Side-chain swaps in a minibinder against a VTC domain-containing protein

Target, a VTC domain-containing protein from Bacillota: MNKVFRKEIKYPISILDFYRLRKRLECFVQLDPHSGDDGYRVRSLYFDSDSDRDLFDTLDGNMEKRKIRLRFYPPDTGYVRLEYKCKSGSDGVKRSIRVSKEDAQCIMRGDYKPLMNLQEPLAFELYGRLMTYVYHPKVVVDYHRLAYTYPVSNTRLNFDSAISASYVTDSFFDEDPGLVPITAPDFGILEVKYDHFLVGILKEIVESVDTLAKSNSKYVQSRFLF

Starting binder, 83 residues: RRRRRRRRRRRRRRRVERLVRRALRNPGAIRALRAALFAIALEGDFDPGLIRYIRRFARRYGGSRSRRARTIVAIALGALYYF

Modelled complex:
Amino acid sequence: MNKVFRKEIKYPISILDFYRLRKRLECFVQLDPHSGDDGYRVRSLYFDSDSDRDLFDTLDGNMEKRKIRLRFYPPDTGYVRLEYKCKSGSDGVKRSIRVSKEDAQCIMRGDYKPLMNLQEPLAFELYGRLMTYVYHPKVVVDYHRLAYTYPVSNTRLNFDSAISASYVTDSFFDEDPGLVPITAPDFGILEVKYDHFLVGILKEIVESVDTLAKSNSKYVQSRFLF
Amino acid sequence: RRRRRRRRRRRRRRRVERLVRRALRNPGAIRALRAALFAIALEGDFDPGLIRYIRRFARRYGGSRSRRARTIVAIALGALYYF
Repeated sequence: MNKVFRKEIKYPISILDFYRLRKRLECFVQLDPHSGDDGYRVRSLYFDSDSDRDLFDTLDGNMEKRKIRLRFYPPDTGYVRLEYKCKSGSDGVKRSIRVSKEDAQCIMRGDYKPLMNLQEPLAFELYGRLMTYVYHPKVVVDYHRLAYTYPVSNTRLNFDSAISASYVTDSFFDEDPGLVPITAPDFGILEVKYDHFLVGILKEIVESVDTLAKSNSKYVQSRFLF
Repeated sequence: RRRRRRRRRRRRRRRVERLVRRALRNPGAIRALRAALFAIALEGDFDPGLIRYIRRFARRYGGSRSRRARTIVAIALGALYYF
């Protein structure tokens, strides 16, 4: 794997401030072809070992940080991906394989044997890890996403809103999995990802977002308004 | 520096623990709990003791018939894994 310095930064931003920012962004960035004008819904089921190994690895500053999740885009349950996001120091790789809904349901129950039938190196790797450390579903996370791309530095900007979670993990594919908000309704998260550096105008835009985020973070903490 | 960060993390953990206990009794505390977890999660400022606390809470209350307890679990785990 070639090493790439990829930054990923999350900023709290009000929905109103994001729409102001969107007007500037649209002069330079392209809407992700899969996003459409109204964005798309993302639902993920996160897995971790019985001892929450992946979560503690992140907290302890370990060299290797991992997230394993199933993901689909409601209401379409016909396109499901099993994703393996790894970071080692400054290097980040997200790999994924498509799984059928039926195979995903097996995986949700702790039956990982379908992965051995996919004839994919990642599927074998995931099977080994899921079995060795005894992974289980932990939480459903669901949000609306507007996704933008810019070709220089492989730049992506994702605006996530209506971010919600459910502990009823066997309801992952249900229309209503029992979601509860984990952020304030008038706030979302702007996620900015890029290799090495941001191009000048985007850097200026991101810096303005960073300033707003610092104000919003102080305001939120002082007001207990989430 | 490391010492100061560790003290800050422990203070934030204790605040979250108090807010969880309060939210079990009174749903009005859920907003404050959400805000406290959001701030920690956004900064990546988790204390290992907080993670262990959330794990124990989720195991104890994850199968609970109490909607409020399940809501607290979902918020805590959602923040940990989304961020």

The site on the target spanned strand residues (including K10, P12, Y46, D48, V139 and I189), helical residues (including L55, F56 and Q221) and loops around D52, Y167 and I182. The binder met it mainly through helices 2, 3 and 4. All structures and binding effects below are model predictions, not experimental findings. Each trial was made on, and compared with, the best design so far, called the working design.

Trial 1 combined F38M, A39T, G78W and A79Y, and was predicted to perform far worse than the starting design. In helix 2, M38 kept target P12 but lost T183 and I189. In helix 4, W78 pressed against target V141, I163, A165 and I182, which glycine had at most grazed, while binder Y82 lost target Y143. The added bulk may have crowded this surface, though no swap was isolated.

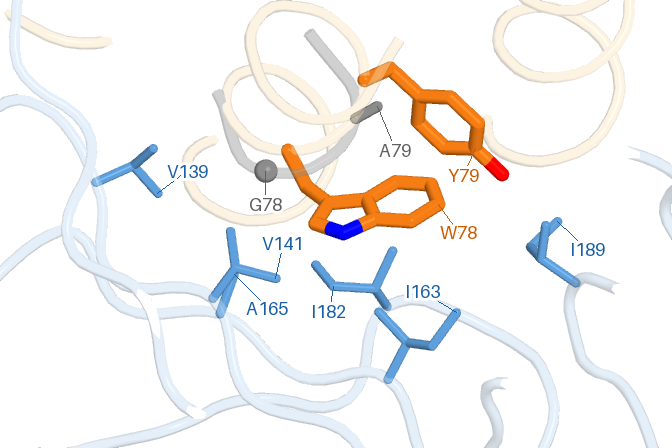
G78W and A79Y near target V141, I163, A165 and I182, with old side chains gray, new ones orange and target residues blue. Only one of the repeated predictions is pictured each time, with dashes for its possible hydrogen bonds; a bond that most other predictions lack is treated as absent in the text.

Trial 2 made A39T and E43S in helix 2, and predicted binding held steady. T39 still lay against target Q221, whereas the short S43 gave up glutamate's hydrogen bond to it. That bond appeared dispensable, and A39T alone was unlikely to explain trial 1. The starting design was retained.

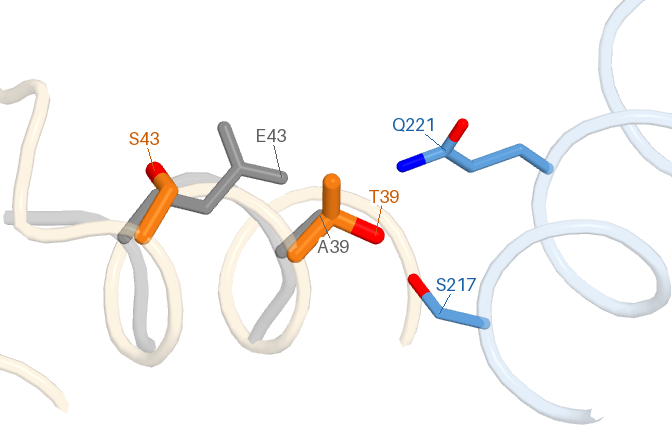
A39T and E43S beside target S217 and Q221.

In trial 3, A35L with R59K was predicted to be neutral for binding. In helix 2, position 35 moved from target F226 to A184 and F224. In helix 3, K59 lost arginine's hydrogen bond to the backbone of target D50, at no evident net cost. Neither swap was kept.

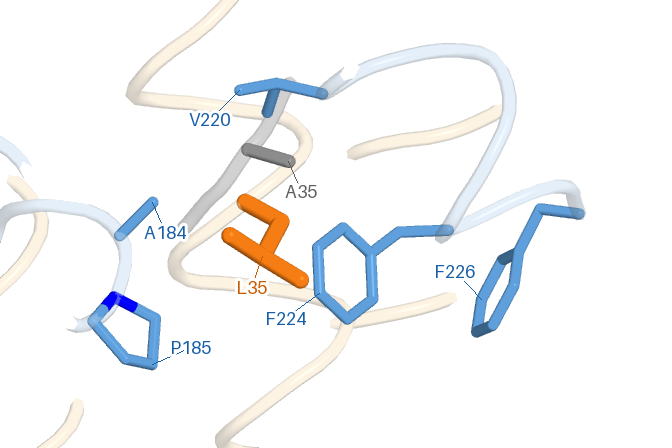
A35L near target A184, F224 and F226.

Trial 4, with R15Y, L42Y, R70Y and G78A, was modelled as engaging the target far less strongly. The binder adopted a different pose, in which position 42 left target P12 for Y46, D48, K67 and V139, the site previously occupied by binder Y81. Y15 lay against target F226, and Y70 and A78 had no lasting contact. The new tyrosine at 42 may have competed for that site, but the changed pose obscured individual effects.

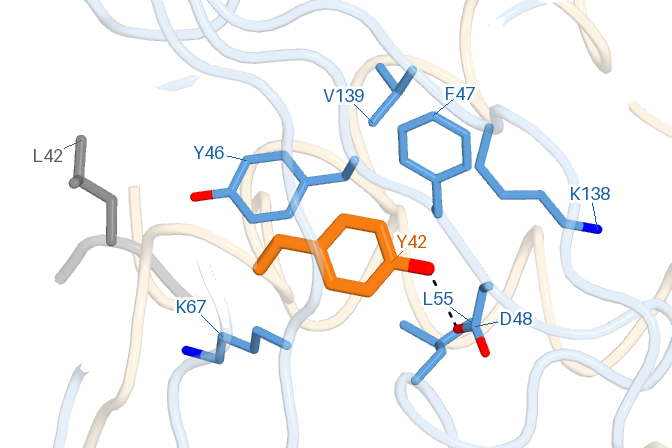
L42Y near target Y46, D48, K67 and V139, with the old binder laid onto the new pose.

Trial 5 introduced R15L, A35R, A74G and Y81F, and the variant was predicted to perform far worse. In helix 4, F81 retained most of tyrosine's packing but lost target L55 and, lacking a hydroxyl, the hydrogen bond to target D48. G74 no longer sat firmly on target A165 and S166, while L15 and R35 made little or no contact. The missing hydroxyl and methyl groups were both plausible causes.

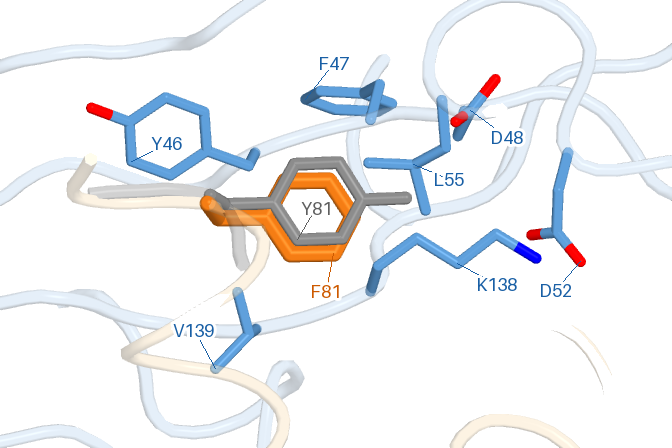
Y81F among target Y46, D48, L55, K138 and V139.

Trial 6 paired R59N with Y82L, and predicted binding worsened sharply. Y82, in helix 4, had contacted target K10, V141, Y143, I163 and I189 and hydrogen-bonded to D160, but leucine reached only I163 and I189. N59 lost the bond to target D50. Since that loss had been tolerated in trial 3, removal of the ring and its hydroxyl was the likelier cause.

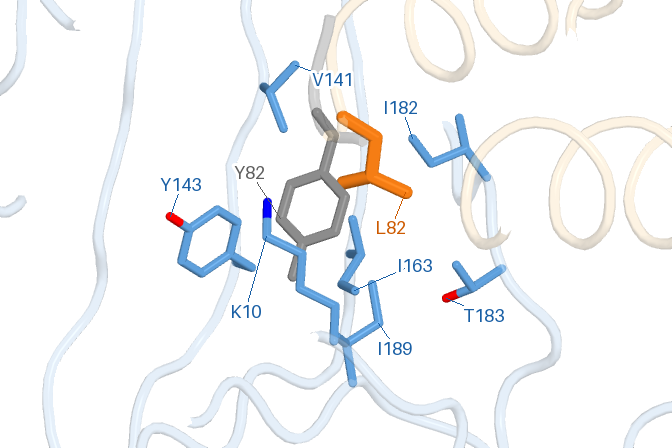
Y82L among target K10, V141, Y143, I163 and I189.

In trial 7, R31H, L42R, R52A and Y81W were together predicted to be highly detrimental. W81 preserved tyrosine's packing but lost the hydrogen bonds to target D48 and K67, suggesting that an aromatic ring alone was insufficient. A52 no longer reached target F56, and position 31 shifted from target F226 to F224. R42 gained a salt bridge to target D210, which did not rescue the variant.

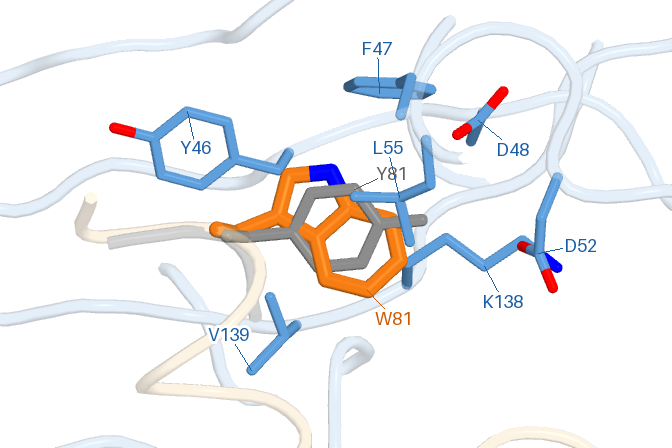
Y81W among target Y46, D48, L55, K138 and V139.

The trial 8 variant, L42E with L77D, was expected to engage the target far less strongly. E42 stayed on target P12 and added a hydrogen bond to S217. In helix 4, D77 lost leucine's packing against target V139 and Y167, and binder I51 lost target L55 and F56. Placing carboxylates against nonpolar surfaces probably cost more in desolvation than the new bond returned.

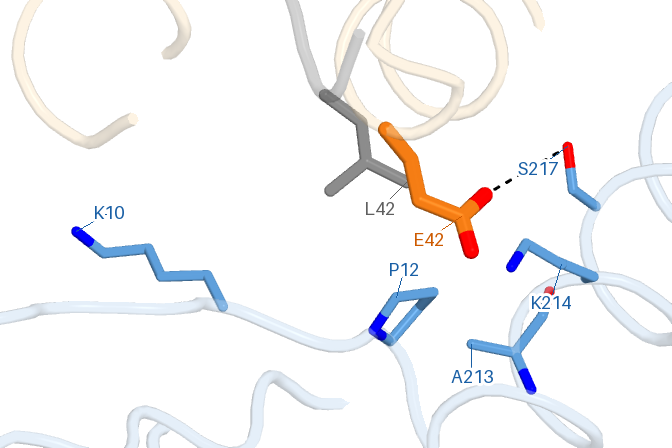
L42E near target K10, P12 and S217.

Trial 9 made R52L and R59K in helix 3, and was predicted to perform on par with the working design. L52 rested on target F56 as arginine had, suggesting that this contact needed hydrocarbon rather than charge. K59 again lacked the bond to target D50. The starting design remained in place.

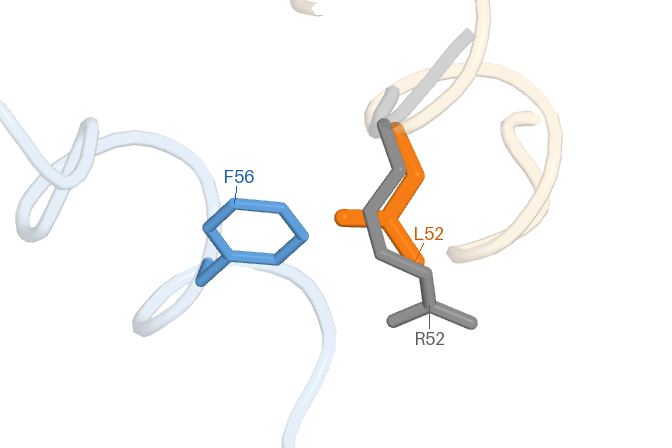
R52L against target F56.

Trial 10 combined A39E, L42V, R70Q and V73I, and predicted binding improved. E39 packed against target Q221 and hydrogen-bonded to it, while binder E43 lost its own bond there. The smaller V42 maintained contact with target P12. In helix 4, I73 stayed on target Y167, which Q70, like arginine, only brushed. A better-placed partner for Q221 may have helped, but the swaps could not be separated. This variant became the working design.

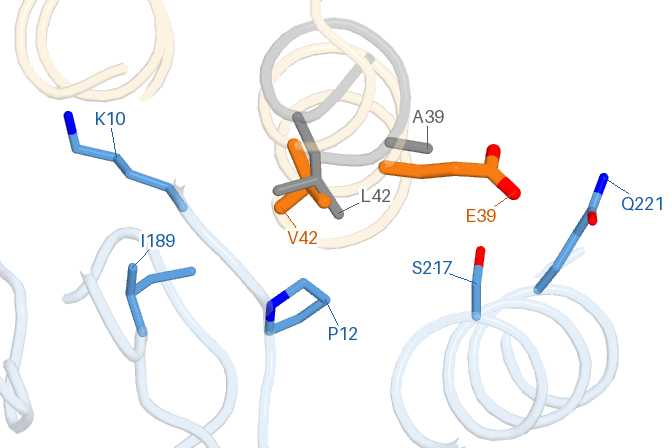
A39E and L42V near target P12, S217 and Q221.

In trial 11, P48R with R55V, both in helix 3, was predicted to be beneficial. R48 lay against target F56 and L59, which proline had only skimmed. V55 still touched target D52 but gave up arginine's salt bridge to it and the contacts with D50, S51 and F56. Binder R59 took over the salt bridge, so the pair may have added packing while preserving the charge pairing. Both swaps were carried forward.

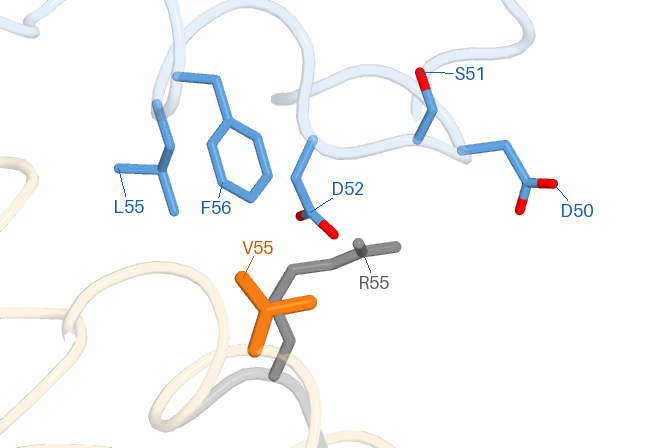
R55V near target D50, S51, D52 and F56.

The trial 12 variant, with R21A, R22A, E43R and Q70R, was modelled as engaging the target about as strongly as the working design. Positions 21 and 22, in helix 1, had no persistent contact before or after. R43 lost a marginal contact with target S217, and R70 settled on target Y167. These positions appeared peripheral, and the swaps were not kept.

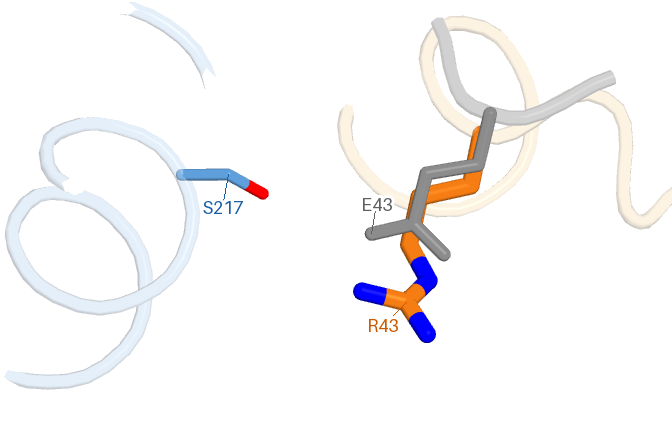
E43R near target S217.

Trial 13 made R5H and R34L, and was predicted to perform worse than the working design. R34, in helix 2, had stretched along target P181, I182 and T183, whereas leucine reached only I182. H5 lost a faint contact with target D60. The shorter reach at position 34 was the more plausible explanation, though it was not tested alone.

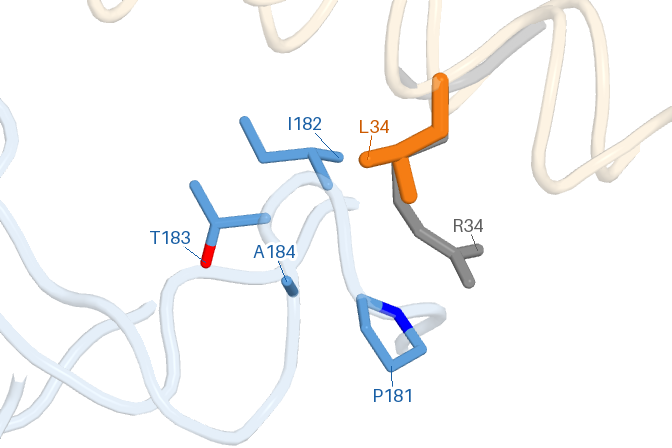
R34L beside target P181, I182 and T183.

Trial 14 paired A74M with Y81L, and predicted binding worsened greatly. The variant could not be placed on the target with confidence, so its contacts were unknown. A74 had sat against target A165, S166 and Y167, perhaps with little room for methionine. Leucine at 81 could supply neither the ring nor the hydroxyl that had met target Y46 and D48.

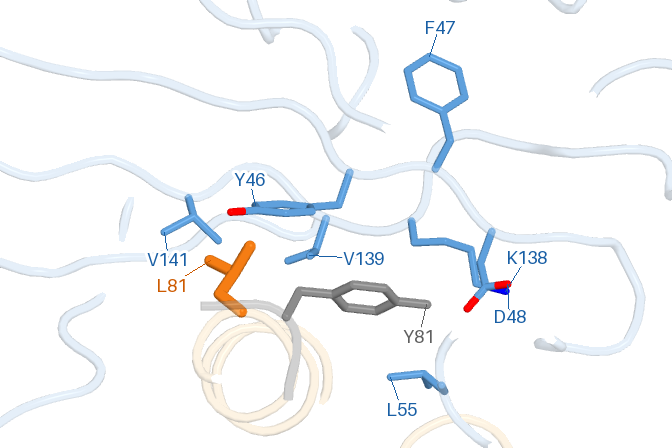
Y81L near target Y46, D48, K138 and V139, with the variant laid onto the earlier design's pose.

In trial 15, V42I with A74L was predicted to be highly detrimental. I42 remained on target P12. L74 kept alanine's contacts and added target V180 and a backbone hydrogen bond to Y167. Elsewhere, however, binder E39, R48 and I51 lost packing against target Q221, L59 and L55, respectively. Since position 42 had accommodated both leucine and valine, bulk at 74 more probably disturbed the fit.

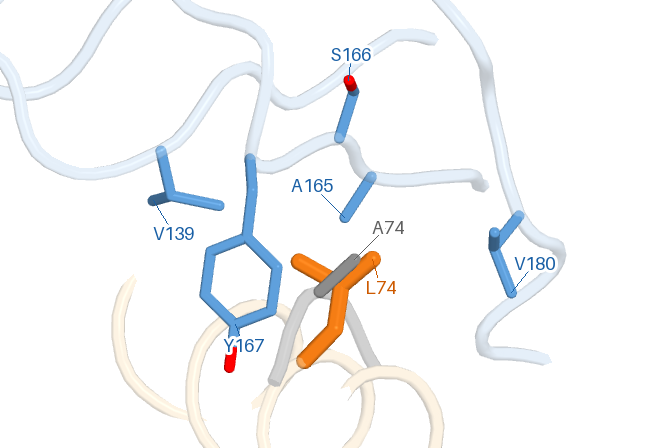
A74L beside target A165, S166, Y167 and V180.

The trial 16 variant, with R15Q, R21A, I40V and R48P, was expected to engage the target far less strongly. Positions 15, 21 and 40 had little or no contact in either form. P48 touched target L55, T58 and L59 but not F56, and binder I51 lost target L55, F56 and L59 altogether. Proline had been present in the starting design, so its apparent disruption of helix 3 may have depended on the other swaps, including the earlier R55V.

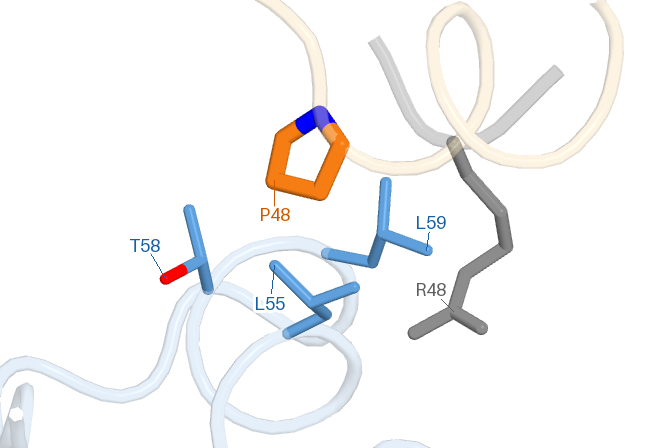
R48P near target L55, T58 and L59, with the old binder laid onto the new pose.

Trial 17 introduced E39I, R48K, I73M and L80F, and was predicted to perform worse. I39 packed against target S217, V220 and Q221 but could not form glutamate's hydrogen bond. K48 lost target F56 and L59, as did binder I51. M73 and F80 remained on target Y167 and L55, respectively. The lost bond and the looser helix 3 could each have contributed.

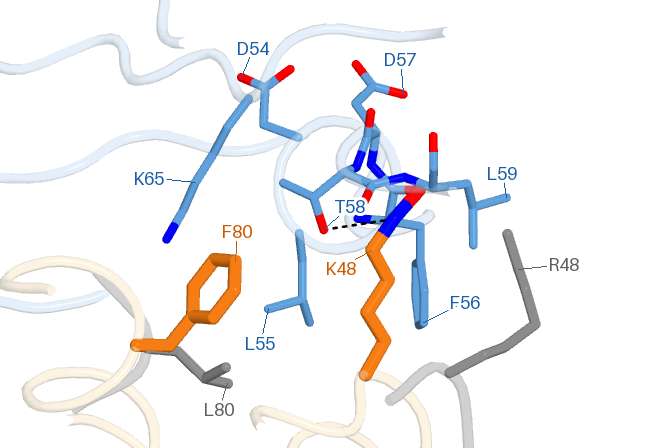
R48K and L80F near target L55, F56, D57 and L59.

The best design overall was that of trial 11, carrying A39E, L42V, P48R, R55V, R70Q and V73I. It was predicted to bind far better than the starting design, with a confidently modelled interface.

Final binder: RRRRRRRRRRRRRRRVERLVRRALRNPGAIRALRAALFEIAVEGDFDRGLIRYIVRFARRYGGSRSRRAQTIIAIALGALYYF

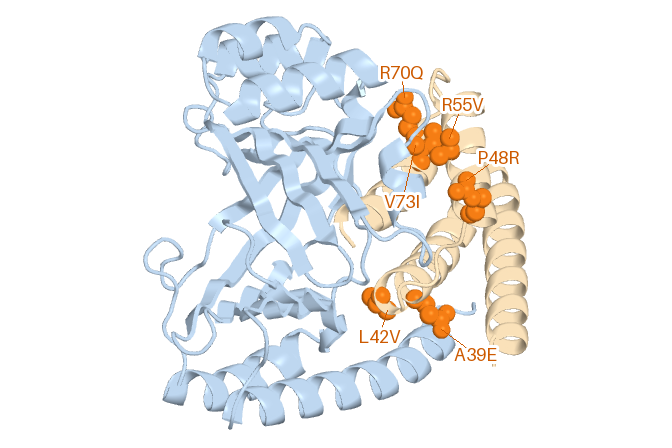
The final complex, with the target pale blue, the binder pale orange and side chains that differ from the start shown as orange spheres.

Taken together, the predictions favored an interface built on helix 4, although every trial changed several residues and single-position preferences remained inferences. They favored tyrosines at binder positions 81 and 82, which combined broad ring packing with hydrogen bonds to target D48 and D160. Alongside these, they favored alanine at 74, glycine at 78 and a nonpolar leucine at 77, against target V139 and Y167.

In helix 2, the predictions favored the long R34 along target P181 to T183, F38 against target P12, T183 and I189, a modest aliphatic residue at 42, and E39 bonded to target Q221. In helix 3, they favored R48 and I51 on the target's nonpolar patch around F56 and L59, with V55 and R59 at target D52. Binder positions 21, 22, 43 and 70 appeared tolerant, and leucine could replace arginine at 52. The changes to avoid were replacing either tyrosine, resizing 74 or 78, putting charge at 42 or 77 or a bulky ring at 42, and gaining local contacts at the expense of the packing of binder I51.